Editing a minibinder against Demequina FtsA

The target is FtsA from Demequina, an actin-like bacterial cell division protein. The site spans helices, strands and loops, and it mixes several arginines with acidic, polar and hydrophobic side chains.

Target sequence: MATRQVAIDVGATVVRVAEVELRGGDDPRAGAALTAYAERALPAGVMREGQVEEPGAFSSAVKEALSAAKVKPKKAILAIGHPSVVVREVDVPTQSMSEVRASLAFHVQDSLPMAVDDALLDFYPSVEIETQSGPMLRGLLVAAPREFVRGLISGLDEAGIGPARIDHKAFALWRGTVRGELMTSNVATVDVGAETTTVVVSQHGSPRLVRVLPQGGSDATKAIASAFKGASIDAEALKFQIGMNPNVGTEQRPVAEAVAHVMSPLIDSIRNTLVYFASSNPGAGAERIVLSGGGAYMAGFGQALSSATRLPVMIGDPMQGAVVSKKVDAQQFRGREATLATVVGLAMGGAA

Starting binder, 92 residues: SVEEEAEKIIEKALEKFPEKYRETLRKIFEKFMKKALKAAEKGNLDALERLKKLAKDVAFDYMLKSLLSEELAQAGLKAIEEIFEKIKEQMQ

Modelled complex:
Amino acid sequence: MATRQVAIDVGATVVRVAEVELRGGDDPRAGAALTAYAERALPAGVMREGQVEEPGAFSSAVKEALSAAKVKPKKAILAIGHPSVVVREVDVPTQSMSEVRASLAFHVQDSLPMAVDDALLDFYPSVEIETQSGPMLRGLLVAAPREFVRGLISGLDEAGIGPARIDHKAFALWRGTVRGELMTSNVATVDVGAETTTVVVSQHGSPRLVRVLPQGGSDATKAIASAFKGASIDAEALKFQIGMNPNVGTEQRPVAEAVAHVMSPLIDSIRNTLVYFASSNPGAGAERIVLSGGGAYMAGFGQALSSATRLPVMIGDPMQGAVVSKKVDAQQFRGREATLATVVGLAMGGAA
Amino acid sequence: SVEEEAEKIIEKALEKFPEKYRETLRKIFEKFMKKALKAAEKGNLDALERLKKLAKDVAFDYMLKSLLSEELAQAGLKAIEEIFEKIKEQMQ
């Protein structure tokens, strides 16, 4: 039995809509089909710090994306992934998942940077461990500020869309980037969005670490625009054409240097995250990096990241092993397929 | 007391950080120090080790999101090691 699911990925500068048809059977993602896709820009000022600031413009963009994708869902799968959403490894007493979820607040309140009553909690178990106090489940706690979730739901309600499910962006990215051969290795997915970067480390196909950094590709765009103030330039285009490529001519070097300067702290933070995890979890350290998000296409970024981490870097392909329906105009994302990792990974969620 | 000695470790470690970050880091270090003291009084080594791992994770996340250098991040993690080692000595 085939099922169709619609996901809406609300980014800082783009909203993306995808519909995926999942086949029944042992591996629903095998043979999955992308049956609808569209995206629309979110103008400056519409989103701020992960929240909807301009509901009318936001609603219009969502409605336009749905119309362009030719889908009319009542509910969609949504993601949250702002840095204020916390993901931590915690241990809780071994119980059924229903009981674990019912008691999460009591067991994890000390690990949260916010009052537990202000958070929505979920738990993703990884392994059972034996302790002096008895058996415990080790896993990933997700704590989302209620305000952020309420704001997202409220903004989409104006477009006539309710939540079917709300997922963390990191788990969607993992589904969209860790597939096939990658399921047997330790992989770091690094999604460089406009204003945030998400790092997910998975060990043999199981997510083990999530970090969300408050930096993204817009820092490079702003640096280029500032460096060429008063000139008629397309800073976004220069970011992708020149980026931080060290092998450019004299006229282009100021662009490359400006981008390299502002991106170096992000690259260092990614490396620090991977080193911290590897040192804290012997045998689980990432063996390769999969890039996604718009920043994956910044010239020279993948090379600099590979050099800094001493790991091979590849650009993710969320459509690997999936069929793209003839009804979808694939030219929309040709050459930038890695930008679909979140929305595709969301649409594949909930398929056990 | 062990608590007073741990507080000295905290304040010495904070001197390495820019003023902007000290209040938040102090709150993190003191919160976990106090919980570690309780676990040590009960003789619960497993709880102490779990608290140490959690303290490191919370502090590292804050320092990473604050874009602090690797050297400062390692200093913060080392401070947590020292705090917990001091408290663990109380159990011996």

All structures and outcomes here come from a prediction model, not from measurement, and real binding may differ.

At the start, binder helix 3 supplies most of the interface, running past target R88, R211 and the helix that carries N272 and Y276. Binder helix 2 meets target D110, and helix 4 reaches target R271, N272 and Y276. Each candidate is made from the best design so far, called the baseline, and compared with it.

1. The edit D57->R reverses a charge on binder helix 3, where the aspartate forms salt bridges with target R88 and R211 and a backbone hydrogen bond to Y276. Under this edit, the interface is predicted to become far weaker. The model cannot place the binder reliably, so there are no new contacts to interpret. Repulsion from the two target arginines is the likely cause. The starting design remains the baseline.

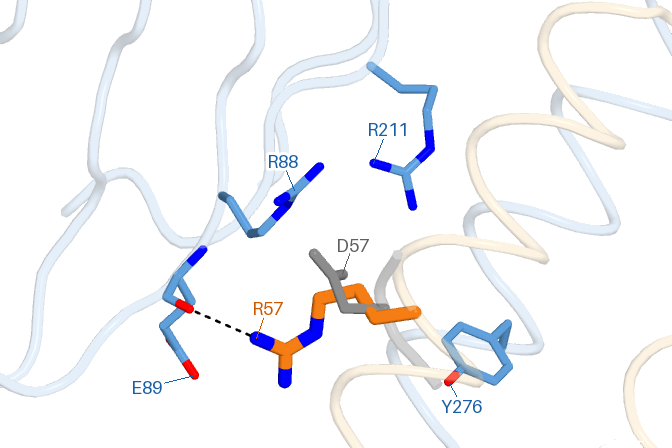
Binder D57->R, with the old side chain in gray, the new one in orange, and target R88, E89, R211 and Y276 in blue. Here and below, any dashes link polar atoms that lie close in one sampled model; the description keeps to bonds found in a majority of the models.

2. L64->K replaces a helix 3 leucine that rests against target R211, L213 and S269. The variant shows poorer predicted binding. The lysine hydrogen bonds to target N272 but gives up the leucine's packing, and binder D57 loses its salt bridge to target R88, although new contacts appear around target Q132. A positive charge probably fits badly between a hydrophobic side chain and an arginine. The edit is dropped.

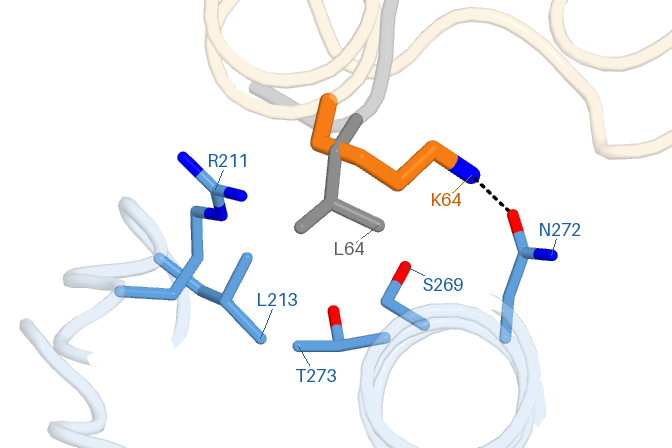
Binder L64->K with target R211, L213, S269, N272 and T273.

3. K53->R keeps the positive charge at a helix 3 position close to target R138, itself positive. As far as binding goes, the edit is predicted to be beneficial. The arginine still sits near R138, and binder D61 loses its packing against target R88, so the contacts do not explain the gain. This candidate becomes the baseline.

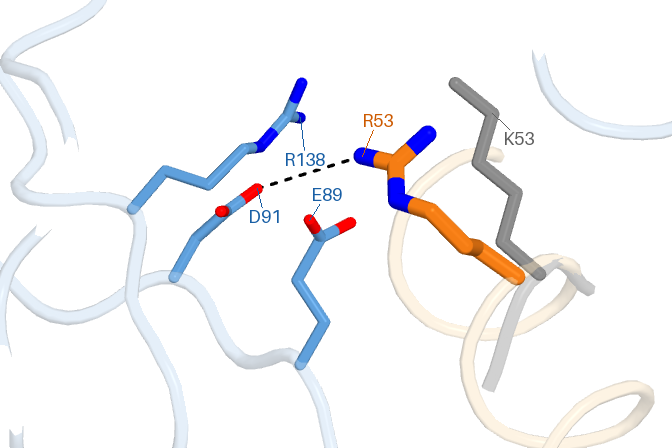
Binder K53->R with target E89, D91 and R138.

4. This candidate pairs K31->R with L64->V. On helix 2, K31 lies against target D110 and hydrogen bonds to its backbone, while L64 touches target R211, L213 and S269. Evaluated for its effect on binding, the pair gets a favorable prediction. R31 stays against D110 and bonds to the backbone of target Q109. V64 leaves R211, keeps L213 and S269, and adds a backbone hydrogen bond to S269. A compact hydrophobic residue may suit this spot, but neither edit can be credited alone. Both are carried forward.

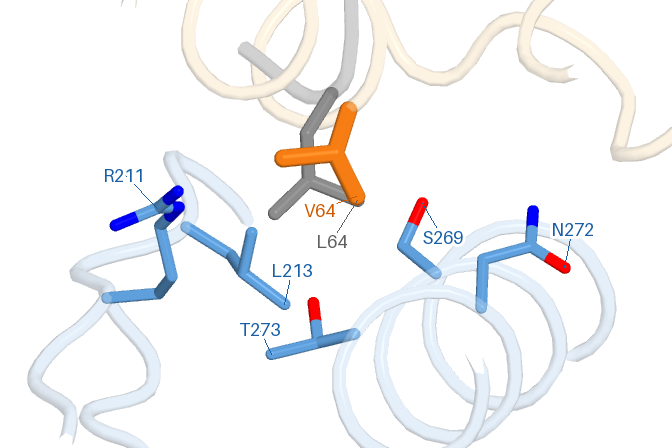
Binder L64->V with target R211, L213, S269, N272 and T273.

5. L51->H changes a helix 3 residue with no consistent target contact. In the computational screen, it is predicted to leave binding about the same. The histidine finds no lasting partner either, which probably explains the result, even though the salt bridge from binder D57 to target R88 disappears. The baseline keeps L51.

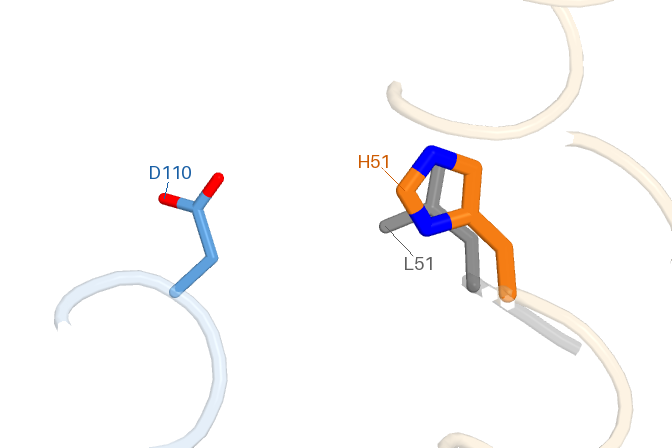
Binder L51->H with target D110.

6. Next is D61->W, at a helix 3 aspartate that forms salt bridges with target R88 and R211 and lies against the latter. The predicted call: it greatly reduces binding. No trustworthy bound arrangement emerges. The likely trouble is that tryptophan removes the arginines' charge partner and puts a bulky ring in its place. D61 stays.

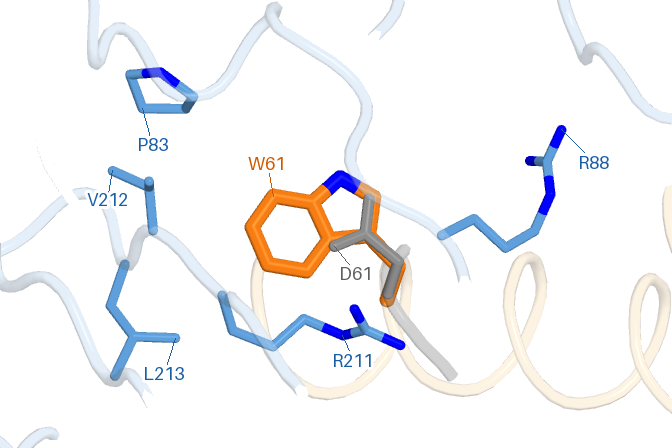
Binder D61->W with target P83, R88, R211, V212 and L213.

7. A73->L enlarges a helix 4 alanine that has no regular contact with the target. With this edit, the interface is expected to become stronger. The leucine settles against target N272, while contacts from binder D46 and R50 to target S133 and M136 are lost. The longer side chain plausibly fills space that alanine cannot reach, since even a polar residue like asparagine offers a surface for packing. L73 joins the baseline.

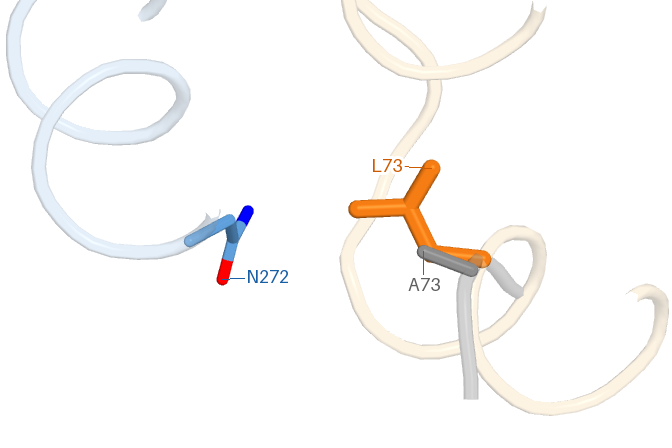
Binder A73->L with target N272.

8. K56->R and L77->E both lie by target Y276, which K56 grazes from helix 3 and L77 leans on from helix 4. The double variant shows poorer binding in the model. R56 gains a hydrogen bond to target S280, and E77 still touches Y276. A carboxylate may be a worse neighbor for the aromatic ring than leucine, though the two effects cannot be separated. Neither edit is kept.

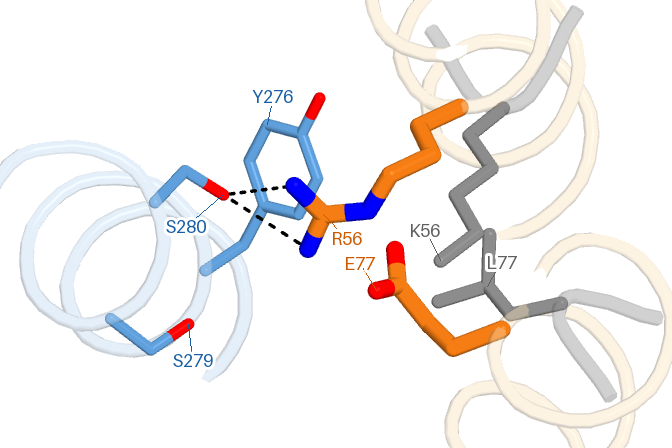
Binder K56->R and L77->E with target Y276, S279 and S280.

9. R31->F comes with D57->L. In the current baseline, R31 hydrogen bonds to the backbone of target D110 and L112, and D57 only brushes target R88, R211 and Y276. For binding, the pair is computed to be strongly detrimental. F31 trades the hydrogen bonds for contact with target P113, L57 just skims Y276, and binder R53 loses a salt bridge it now makes with target E89. Losing either the donor at 31 or the negative charge near the arginines could be responsible. The baseline stands.

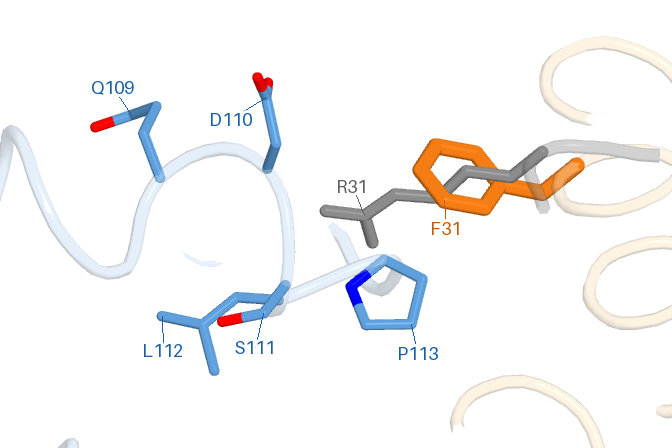
Binder R31->F with target Q109, D110, S111, L112 and P113.

10. This candidate combines F60->M and L77->Q. On helix 3, F60 covers target N272, T273 and Y276, and L77 also meets Y276. When the effect on binding is modelled, the call is roughly neutral. M60 retains only Y276, and Q77 hardly reaches it. Binder V64 loses target S269, but new packing of binder D61 and K65 against target R88 and V212 may compensate. The edits are not carried forward.

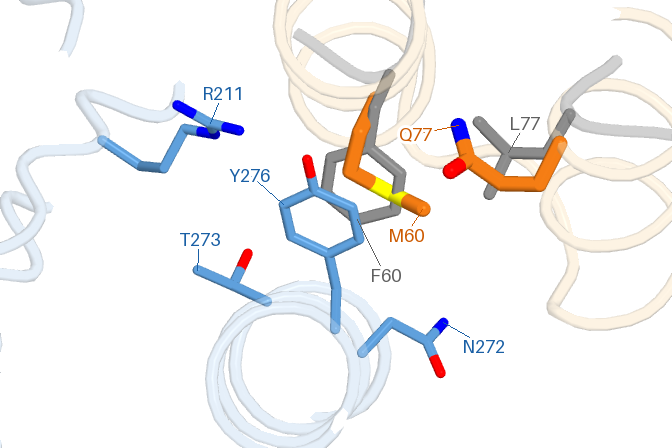
Binder F60->M and L77->Q with target R211, N272, T273 and Y276.

11. F32->R is paired with D57->L. On helix 2, F32 makes only glancing contact with target D110, as D57 does with target R88, R211 and Y276. The screen predicts that the pair greatly weakens binding, and the binder's position is too uncertain to read contacts from. Every candidate lacking D57 fares far worse, which suggests that its charge matters even without close contact. Still, D57->L is never tested alone, and R32 might also disturb the binder's fold. Both edits are discarded.

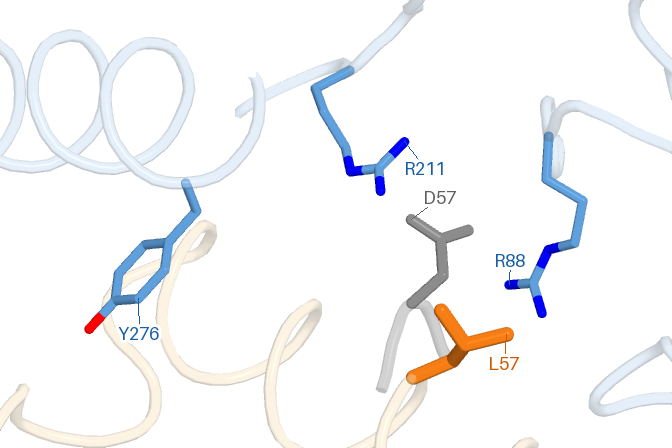
Binder D57->L with target R88, R211 and Y276.

12. R31->K and R53->K restore two starting lysines. R31 bonds to the backbone of target D110 and L112. R53 bridges to target E89, hydrogen bonds to N281, and sits near R138 and R208. The predicted call: the pair does little or nothing to binding. K31 keeps the same backbone bonds, so either basic residue seems to serve there. K53 has no lasting target contact, and the contacts do not explain why undoing an earlier gain costs so little. The baseline keeps both arginines.

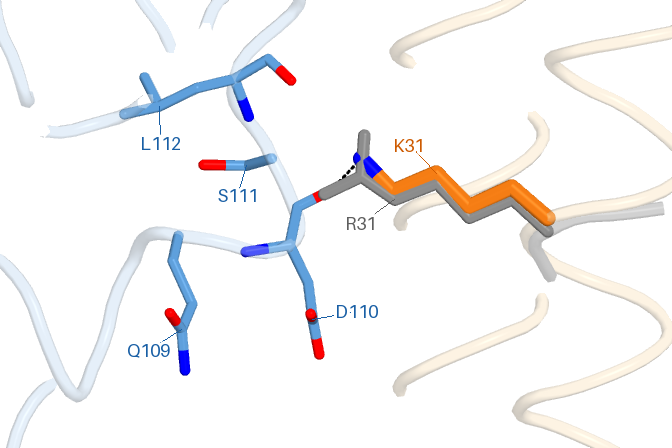
Binder R31->K with target Q109, D110, S111 and L112.

13. A36->G removes a methyl group from a helix 2 position that does not engage the target. Under this edit, the modelled interface becomes neither clearly stronger nor weaker. Glycine makes no steady contact either, and although it tends to destabilize helices, it appears tolerated here. The baseline is unchanged.

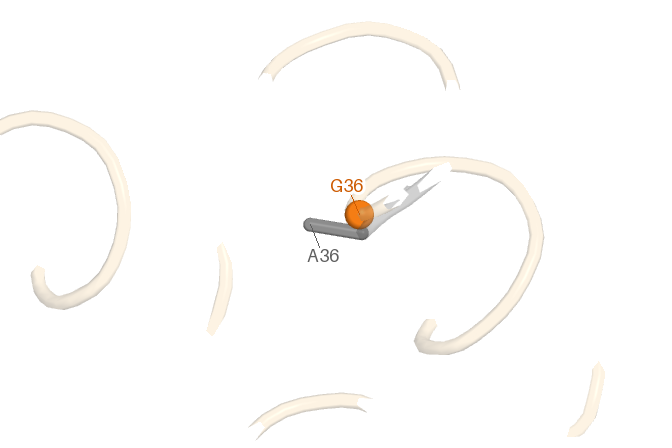
Binder A36->G, with no target residue near enough to be drawn.

The best design overall is candidate 7, which carries K31->R, K53->R, L64->V and A73->L. It is predicted to bind far better than the start, and its interface is modelled with confidence.

Final sequence: SVEEEAEKIIEKALEKFPEKYRETLRKIFERFMKKALKAAEKGNLDALERLKRLAKDVAFDYMVKSLLSEELLQAGLKAIEEIFEKIKEQMQ

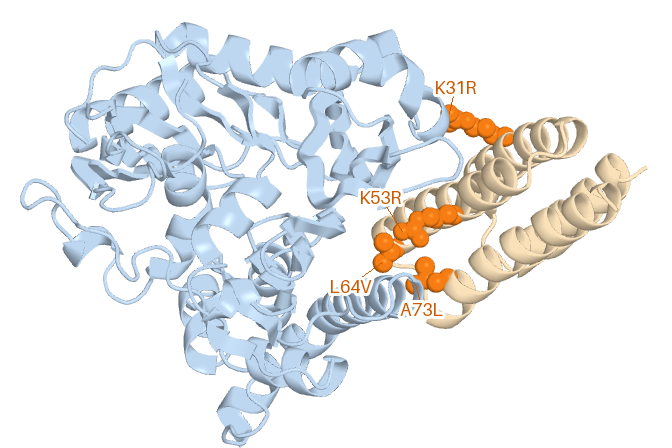
The final complex, with the target in pale blue, the binder in pale orange, and side chains that differ from the start as orange spheres.

Above all, the predictions favor acidic residues at binder positions 57 and 61, facing target R88 and R211. Around them, they favor hydrophobic packing: binder V64 against target L213 and S269, L73 against N272, and F60 and L77 against Y276, although methionine and glutamine together are tolerated at those last two positions.

They also favor a basic hydrogen bond donor at binder 31 for the target backbone around D110 and, less firmly, arginine at 53 near target E89. Binder K35, K65 and E70 keep contacts with target D110, P83 and R271 respectively, but their importance is untested. The predictions argue against replacing either central aspartate with a basic or hydrophobic residue, against lysine at 64 and, more tentatively, against a negative charge at 77.